Scientist: A tyrosine sits amid the helices of this site, with two glycines nearby. The target is a DUF357 domain-containing protein, and its partner is a 94-residue minibinder.

Target: MDEKTRIEKDIIMFEENIKHINKKMLTNRQKKIVELASQYYEDTKYYTKKKDYFTAFGCVNYAHGLLDVILQTTTQRDEPYES

Starting binder: SLEDKIEELAKDLVELLGDEDEAEAIAAMAQAIIKAAQKNPALAELVEVVAEKRKKAKSGKNSELEAAALFGILYHFAKNPDEVEEMIEFFKSQ

Modelled complex:
Amino acid sequence: MDEKTRIEKDIIMFEENIKHINKKMLTNRQKKIVELASQYYEDTKYYTKKKDYFTAFGCVNYAHGLLDVILQTTTQRDEPYES
Amino acid sequence: SLEDKIEELAKDLVELLGDEDEAEAIAAMAQAIIKAAQKNPALAELVEVVAEKRKKAKSGKNSELEAAALFGILYHFAKNPDEVEEMIEFFKSQ
Repeated sequence: MDEKTRIEKDIIMFEENIKHINKKMLTNRQKKIVELASQYYEDTKYYTKKKDYFTAFGCVNYAHGLLDVILQTTTQRDEPYES
Repeated sequence: SLEDKIEELAKDLVELLGDEDEAEAIAAMAQAIIKAAQKNPALAELVEVVAEKRKKAKSGKNSELEAAALFGILYHFAKNPDEVEEMIEFFKSQ
């Protein structure tokens, strides 16, 4: 899989994951994290267009990391394993 | 130690970003990276590569973005350890 194809997959995955965030359930701190993640997601699209795939790949995965933390804290208490 | 290097990368990122709200998220990502790297020698090697790239990146005006990007790469491979061997050569070439 080439770098561009992988980044585009991660972009789609980010878009899907953000749909699962119930913003009404978030604290103000968590809302700021979602906003920051969305900014890195936009950076990912910008650097992909510039063909800077190293930066784009890093940005999208950092954005995923921020979002994962939110999803882990808001998802379920009856799921004892870590994602 | 491996754990010390990952914690230092996380601390450097927190200092660069200056955002306490991100600091907790970065710490959580660092723990995931530590756990994965302890079990995956290829990922442990990637941590060493990232640490070296971080030292070289200090001169750029996009230092914050680059630090975040490098940390994001480590987090990706912590979540996808079977991909490390396939992509580590690409990452080293950058």

Colleague: That is the target's Tyr62, near its Gly58 and Gly65. Binder helices 2 and 4 cover this patch, while helix 5 reaches the target's Phe54 and Phe57. Every structure here, and every gain, loss or tie, is a computational estimate rather than a measurement.

Scientist: Starting from that binder, are Ala25 to Met, Gly72 to Gln and Lys79 to Thr likely to strengthen binding?

Colleague: No, they probably weaken it greatly, and no reliable pose emerges. Binder Ala25 originally rests on the target's Val69, and binder Gly72 grazes the target's Gly58, Asn61 and Tyr62. Larger side chains may not fit in either place.

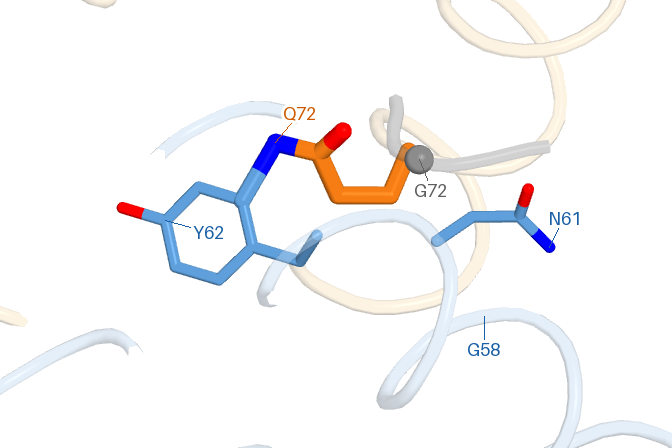
Gly72 to Gln near target Gly58, Asn61 and Tyr62, with the old side chain gray, the new one orange and target residues blue. In every panel, a dashed line is a polar contact in that particular model; the discussion ignores those that don't recur across predictions.

Scientist: Would Glu20 to Lys, Gly72 to Glu and Glu83 to Leu make a stronger or weaker binder?

Colleague: Much weaker, by prediction, and the pose changes. The new Glu72 lies against the target's Gly65, Asp68 and Val69, putting two negative charges close together. Leu83 touches the target's Arg6 and Phe57 but cannot keep the salt bridge to Arg6.

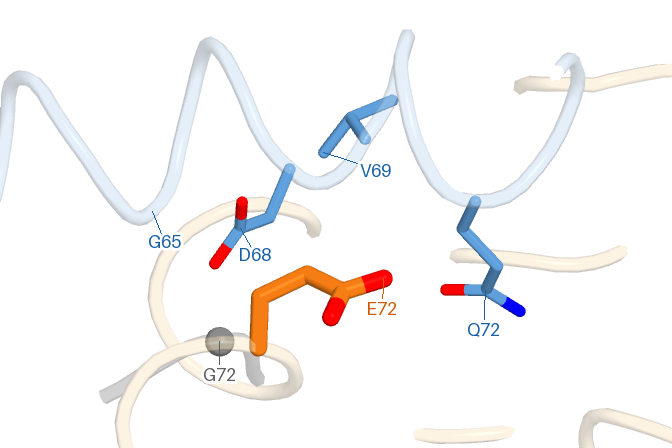
Gly72 to Glu near target Gly65, Asp68 and Val69, with the old binder laid onto the new pose.

Scientist: Do Asp19 to Ile, Glu24 to Gln, Leu70 to Gln and Gln94 to Ile reduce affinity?

Colleague: Yes, predicted affinity falls. Ile19 gains packing against the target's Leu36, but position 24 loses its salt bridge to the target's Arg29, and positions 70 and 94 both leave the target's Phe54. Polar glutamine plausibly suits that ring less than leucine does.

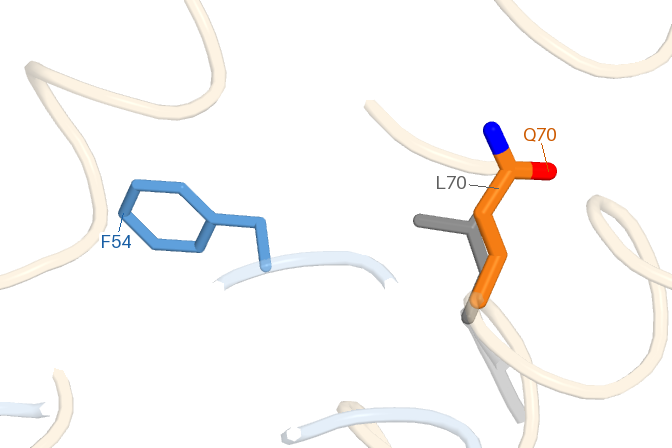
Leu70 to Gln beside target Phe54.

Scientist: Where does a variant with Leu17 to Phe, Asp19 to Val, Gly72 to Gln and His76 to Ser land against the current lead?

Colleague: Far below it in the predictions, with no dependable pose. Gly72 again gains bulk, and serine is probably too short to replace His76, which lies on the target's Phe57 and hydrogen-bonds to its Asn61.

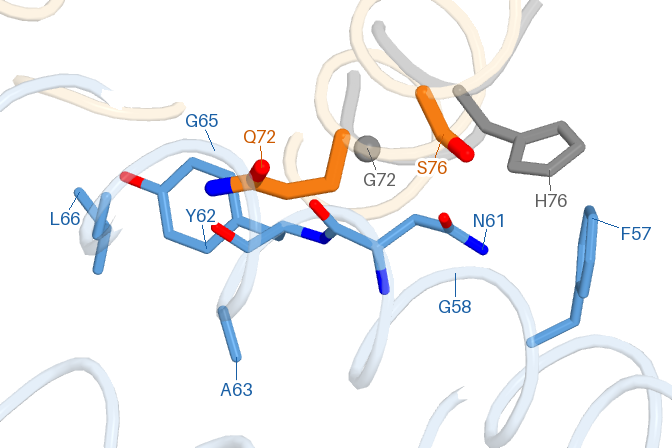
Gly72 to Gln and His76 to Ser, laid onto the earlier pose near target Phe57, Gly58, Asn61 and Tyr62.

Scientist: Suppose Leu13 to Asn and Glu24 to Lys go in. What happens to binding?

Colleague: It is expected to drop sharply. Lys24 puts a positive charge beside the target's Arg29, where glutamate makes a salt bridge. The target's Tyr62 also loses hydrophobic cover, since Asn13 only brushes it and binder Ile26 slips off.

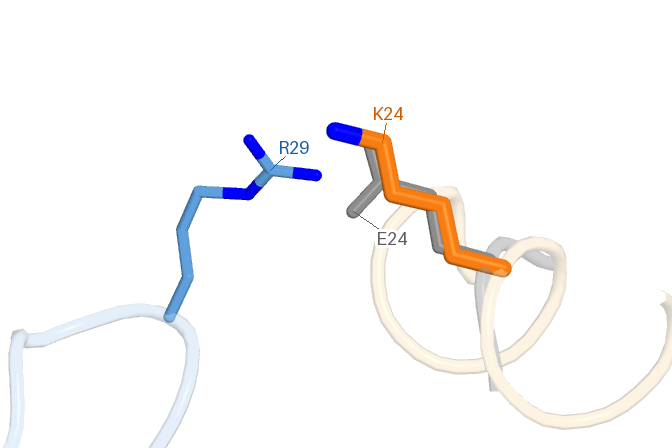
Glu24 to Lys beside target Arg29.

Scientist: What do Asp21 to Glu and Lys35 to Leu do to affinity?

Colleague: They leave predicted affinity about the same. Glu21 keeps the salt bridge to the target's Arg29, drops the one to its Lys32 and reaches its Ile33. Position 35 makes no lasting contact either way. The starting binder is still the lead.

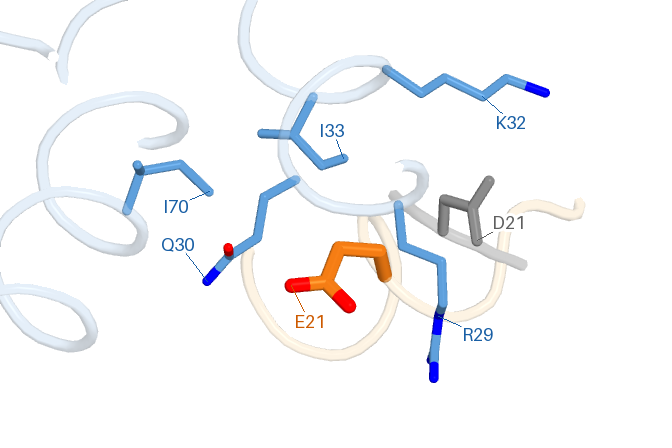
Asp21 to Glu near target Arg29, Lys32 and Ile33.

Scientist: Are Met29 to Tyr, Lys35 to Asn, Leu65 to Ile and Met87 to Leu likely to strengthen binding?

Colleague: No, they probably weaken it a great deal. Tyr29 keeps methionine's neighbours and adds hydrogen bonds to the backbone of the target's Tyr62 and Leu66. However, Ile65 holds only the target's Tyr47, losing its Tyr40, Thr55 and Cys59, and position 87 leaves the target's Phe57 for its Met1. The bulky ring may disturb the fit, though nothing isolates it.

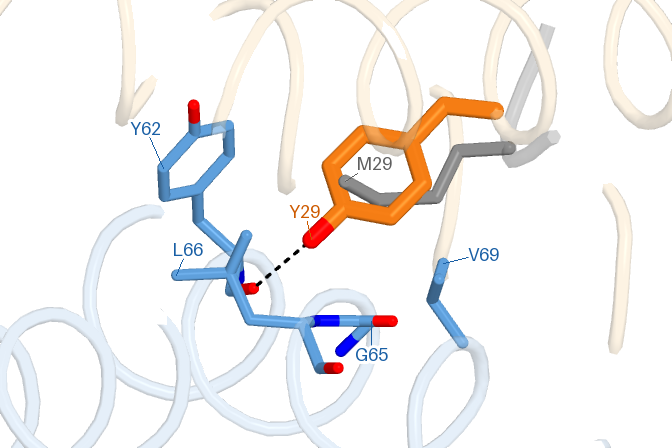
Met29 to Tyr near target Tyr62, Gly65, Leu66 and Val69.

Scientist: With Ala68 to Val and Phe90 to Tyr, is the binder stronger or weaker?

Colleague: Stronger, as modelled, and this becomes the current lead. Val68 puts more hydrophobic surface against the same target residues, Tyr40 and Tyr62. Phe90 hardly reaches the target's Glu3, whereas tyrosine's hydroxyl hydrogen-bonds to it. Either could help, despite binder Leu65 leaving the target's Tyr40 and binder Phe77 leaving its Phe57.

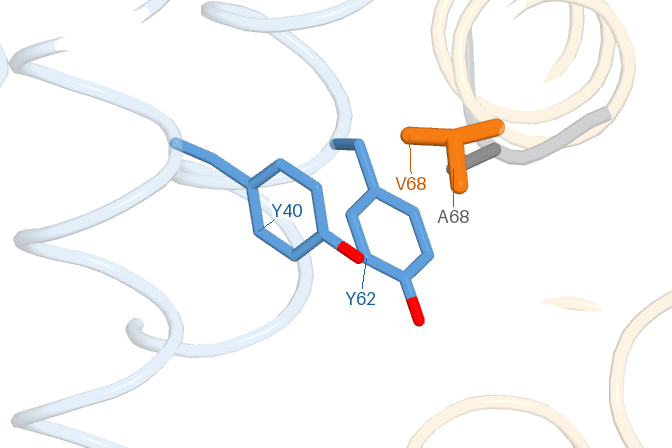
Ala68 to Val beside target Tyr40 and Tyr62.

Scientist: Do Glu22 to Leu and Tyr90 to Arg reduce affinity?

Colleague: No, the computed affinity hardly moves, so the lead stays. Leu22 keeps the target's Leu36 but loses the hydrogen bond to its Tyr62, and binder Ile26 leaves that ring too. Arg90 swaps the hydrogen bond with the target's Glu3 for a salt bridge, which may compensate.

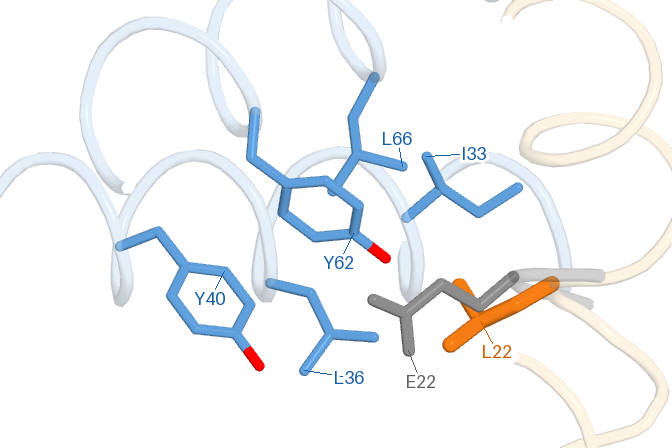
Glu22 to Leu near target Leu36, Tyr40 and Tyr62.

Scientist: Where does the variant with Ile26 to Val, Gly60 to Ser, Val68 to Ile and Met87 to Tyr land?

Colleague: On par with the lead in the predictions, so it is not kept. Val26 still meets the target's Tyr62, and Ile68 its Tyr40 and Tyr62, suggesting some latitude in size among branched hydrophobic residues. Ser60 stays clear of the target, and Tyr87 just brushes its Met1.

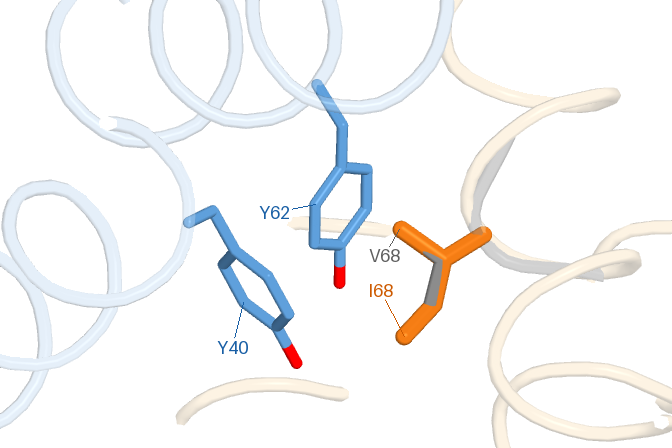
Val68 to Ile beside target Tyr40 and Tyr62.

Scientist: If Met29 to Ile and Gln38 to Lys are introduced, what happens to binding?

Colleague: It is predicted to stay put, as does the lead. Ile29 gives up the target's Tyr62 but still covers its Gly65 and Leu66, so methionine seems replaceable. Position 38 has no firm contact before or after.

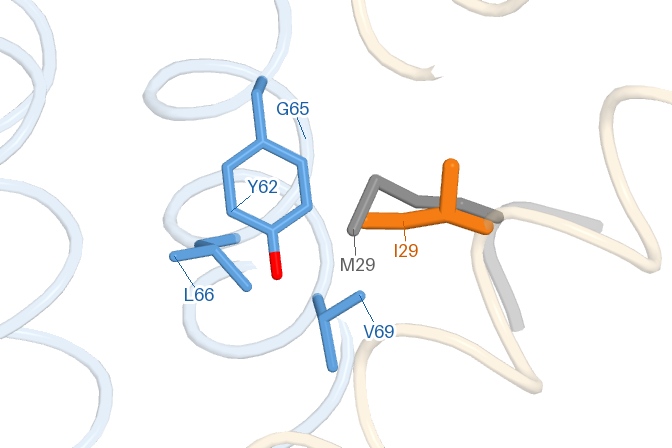
Met29 to Ile near target Tyr62, Gly65, Leu66 and Val69.

Scientist: What do Glu7 to Lys, Met29 to Leu, Leu43 to Phe and Lys61 to Pro do to affinity?

Colleague: They leave it roughly alone in the model, and none is adopted here. Leu29 keeps the target's Tyr62 and Gly65 and trades its Leu66 for Val69, one hydrophobic neighbour for another. The other three positions stay off the interface.

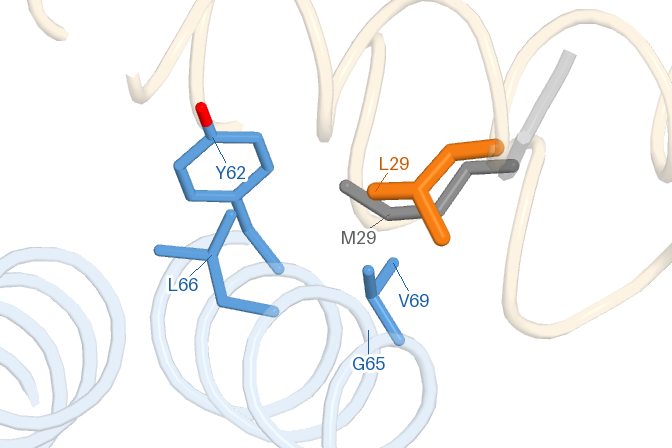
Met29 to Leu near target Tyr62, Gly65, Leu66 and Val69.

Scientist: Are Ile26 to Val, Leu70 to Pro, Gly72 to His and Lys79 to His likely to strengthen binding?

Colleague: No, they probably weaken it severely, leaving no trustworthy pose. Proline may distort helix 4 where Leu70 meets the target's Phe54, and histidine may crowd position 72. Lys79, which forms a salt bridge with the target's Asp68 in the lead, is also gone.

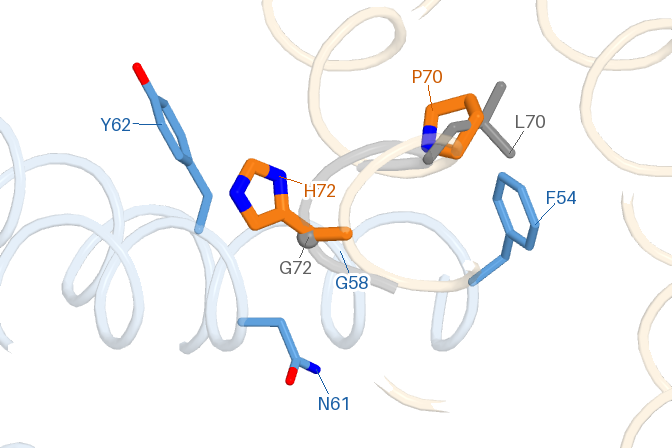
Gly72 to His and Leu70 to Pro near target Phe54, Gly58, Asn61 and Tyr62.

Scientist: Would you call the binder stronger or weaker after Asp21 to Trp, Gly72 to Phe and Gln94 to Trp?

Colleague: Far weaker by prediction, again without a credible pose. Trp21 cannot make aspartate's salt bridge to the target's Arg29, and Trp94 replaces a residue resting on its Phe54. Every Gly72 replacement so far accompanies a large loss, suggesting little room there, although none comes alone.

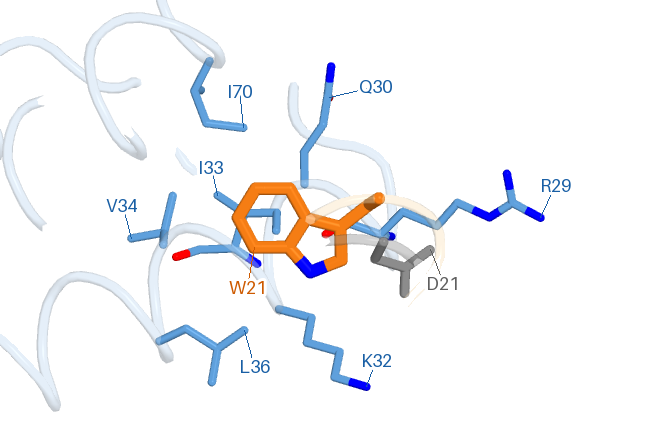
Asp21 to Trp, laid onto the earlier pose near target Arg29, Lys32 and Ile33.

Scientist: Do Leu17 to Phe, Ala69 to Asn, Leu70 to Val and Tyr75 to Asn reduce affinity?

Colleague: Yes, the predicted reduction is large. Val70 loses the target's Phe54, and Asn75 loses tyrosine's close contact with the target's Gly65 and hydrogen bond to its Asp68. Both may simply be too short. Asn69 reaches that Phe54 and bonds to the backbone of the target's Gly58, apparently without making up the difference. Phe17, like leucine, only skims the target.

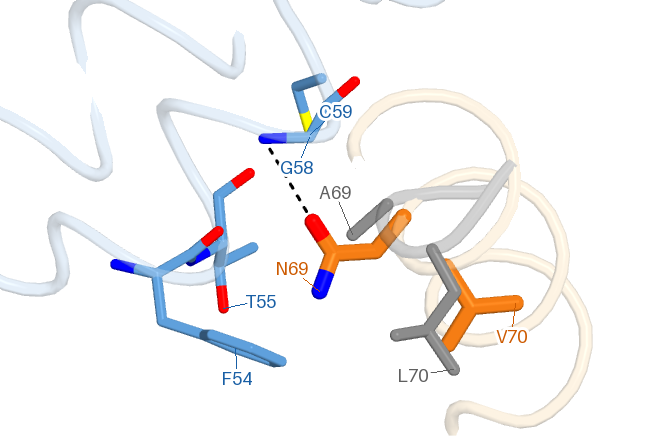
Ala69 to Asn and Leu70 to Val near target Phe54, Thr55, Gly58 and Cys59.

Scientist: Where do Leu9 to Ile, Met29 to Leu, Leu65 to Ile and Met87 to Asn place the binder?

Colleague: Above the lead in the predictions, so all four carry forward. Ile65 adds the target's Tyr40 and Cys59 to leucine's contacts with its Tyr47 and Thr55. Leu29 again trades the target's Leu66 for Val69, positions 9 and 87 make no stable contact, and binder Glu22 gains a hydrogen bond to the target's Tyr40. Ile65 also appears in the much poorer Tyr29 variant, so its fit seems to depend on the other residues present.

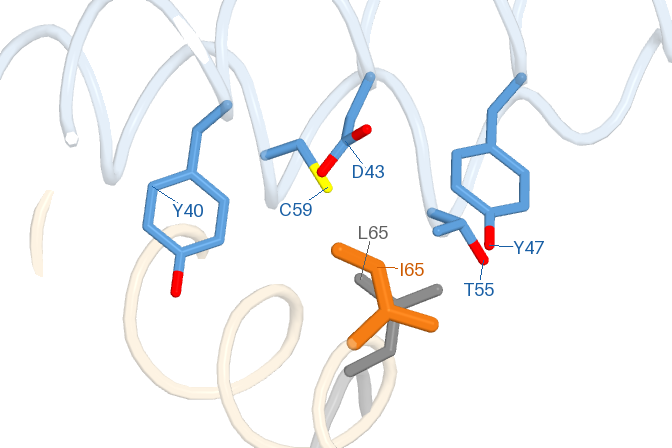
Leu65 to Ile near target Tyr40, Asp43, Tyr47, Thr55 and Cys59.

Scientist: Suppose Ala23 to Gly, Glu64 to Lys and Phe91 to Tyr are added. What happens to binding?

Colleague: Predicted binding increases, making this the current lead. Tyr91 keeps the target's Phe54 but loses its Phe57, and positions 23 and 64 stay off the target. Binder Leu29 also leaves the target's Tyr62, and binder Ile73 its Phe57. The contacts do not explain this gain.

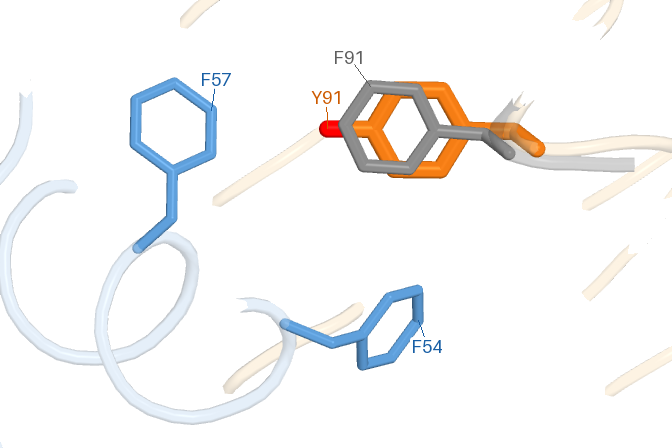
Phe91 to Tyr near target Phe54 and Phe57.

Scientist: What do Glu22 to Gln, Val68 to Asn, Ala69 to Trp and Tyr90 to Asp do to affinity?

Colleague: They are computed to reduce it greatly. Gln22 keeps the hydrogen bond to the target's Tyr62 but loses the one to its Tyr40. Asn68 bonds to that Tyr40, but puts a polar group against two aromatic rings. Trp69 adds considerable bulk over the target's Gly58, and Asp90 loses the target's Glu3, perhaps through charge repulsion.

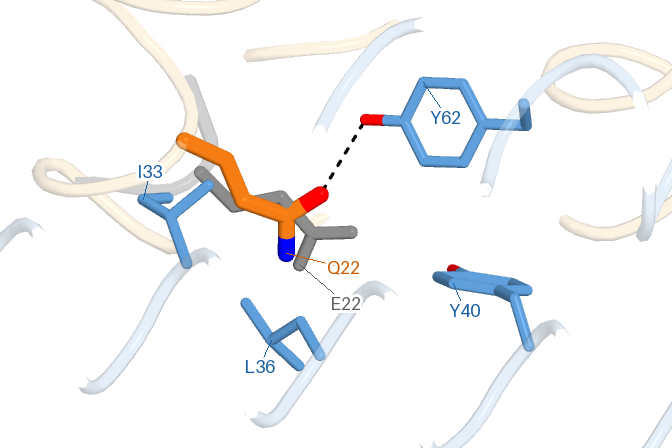
Glu22 to Gln near target Ile33, Leu36, Tyr40 and Tyr62.

Scientist: Which design is best overall?

Colleague: The lead that gains Gly23, Lys64 and Tyr91, on top of Ile9, Leu29, Ile65, Val68, Asn87 and Tyr90. It is predicted to bind far better than the start, with a confidently modelled interface.

Final binder: SLEDKIEEIAKDLVELLGDEDEGEAIAALAQAIIKAAQKNPALAELVEVVAEKRKKAKSGKNSKIEAVALFGILYHFAKNPDEVEENIEYYKSQ

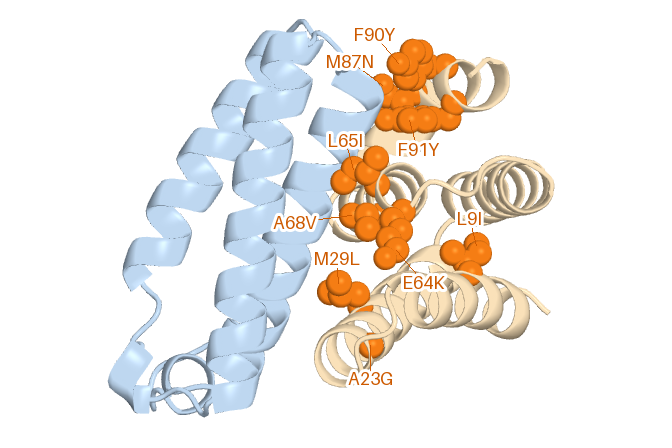
The final complex, with the target pale blue, the binder pale orange and side chains that differ from the start as orange spheres.

Scientist: What does this target want from a binder?

Colleague: The predictions favor a hydrophobic core, with binder Ile26, Val68 and Phe71 on the target's Tyr62, Ile65 by its Tyr40 and Tyr47, and Leu70, Ile73 and Tyr91 on its Phe54. Binder position 29 seems to suit leucine, isoleucine or methionine over the target's Gly65. Beside the target's Gly58, they favor small residues, namely binder Ala69 and Gly72.

Around that core, they favor binder acids at 19, 21 and 83 for the target's Lys32, Arg29 and Arg6. Binder Glu22 hydrogen-bonds to the target's Tyr40 and Tyr62, His76 to its Asn61, and Tyr75 to its Asp68, which binder Lys79 also pairs with. Tyrosine or arginine at binder position 90 complements the target's Glu3.

They argue against bulk at binder positions 69 and 72, against shortening Leu70, Tyr75 or His76, and against like charges near the target's Arg29, Asp68 or Glu3. Because the mutations come in groups, each preference remains an inference.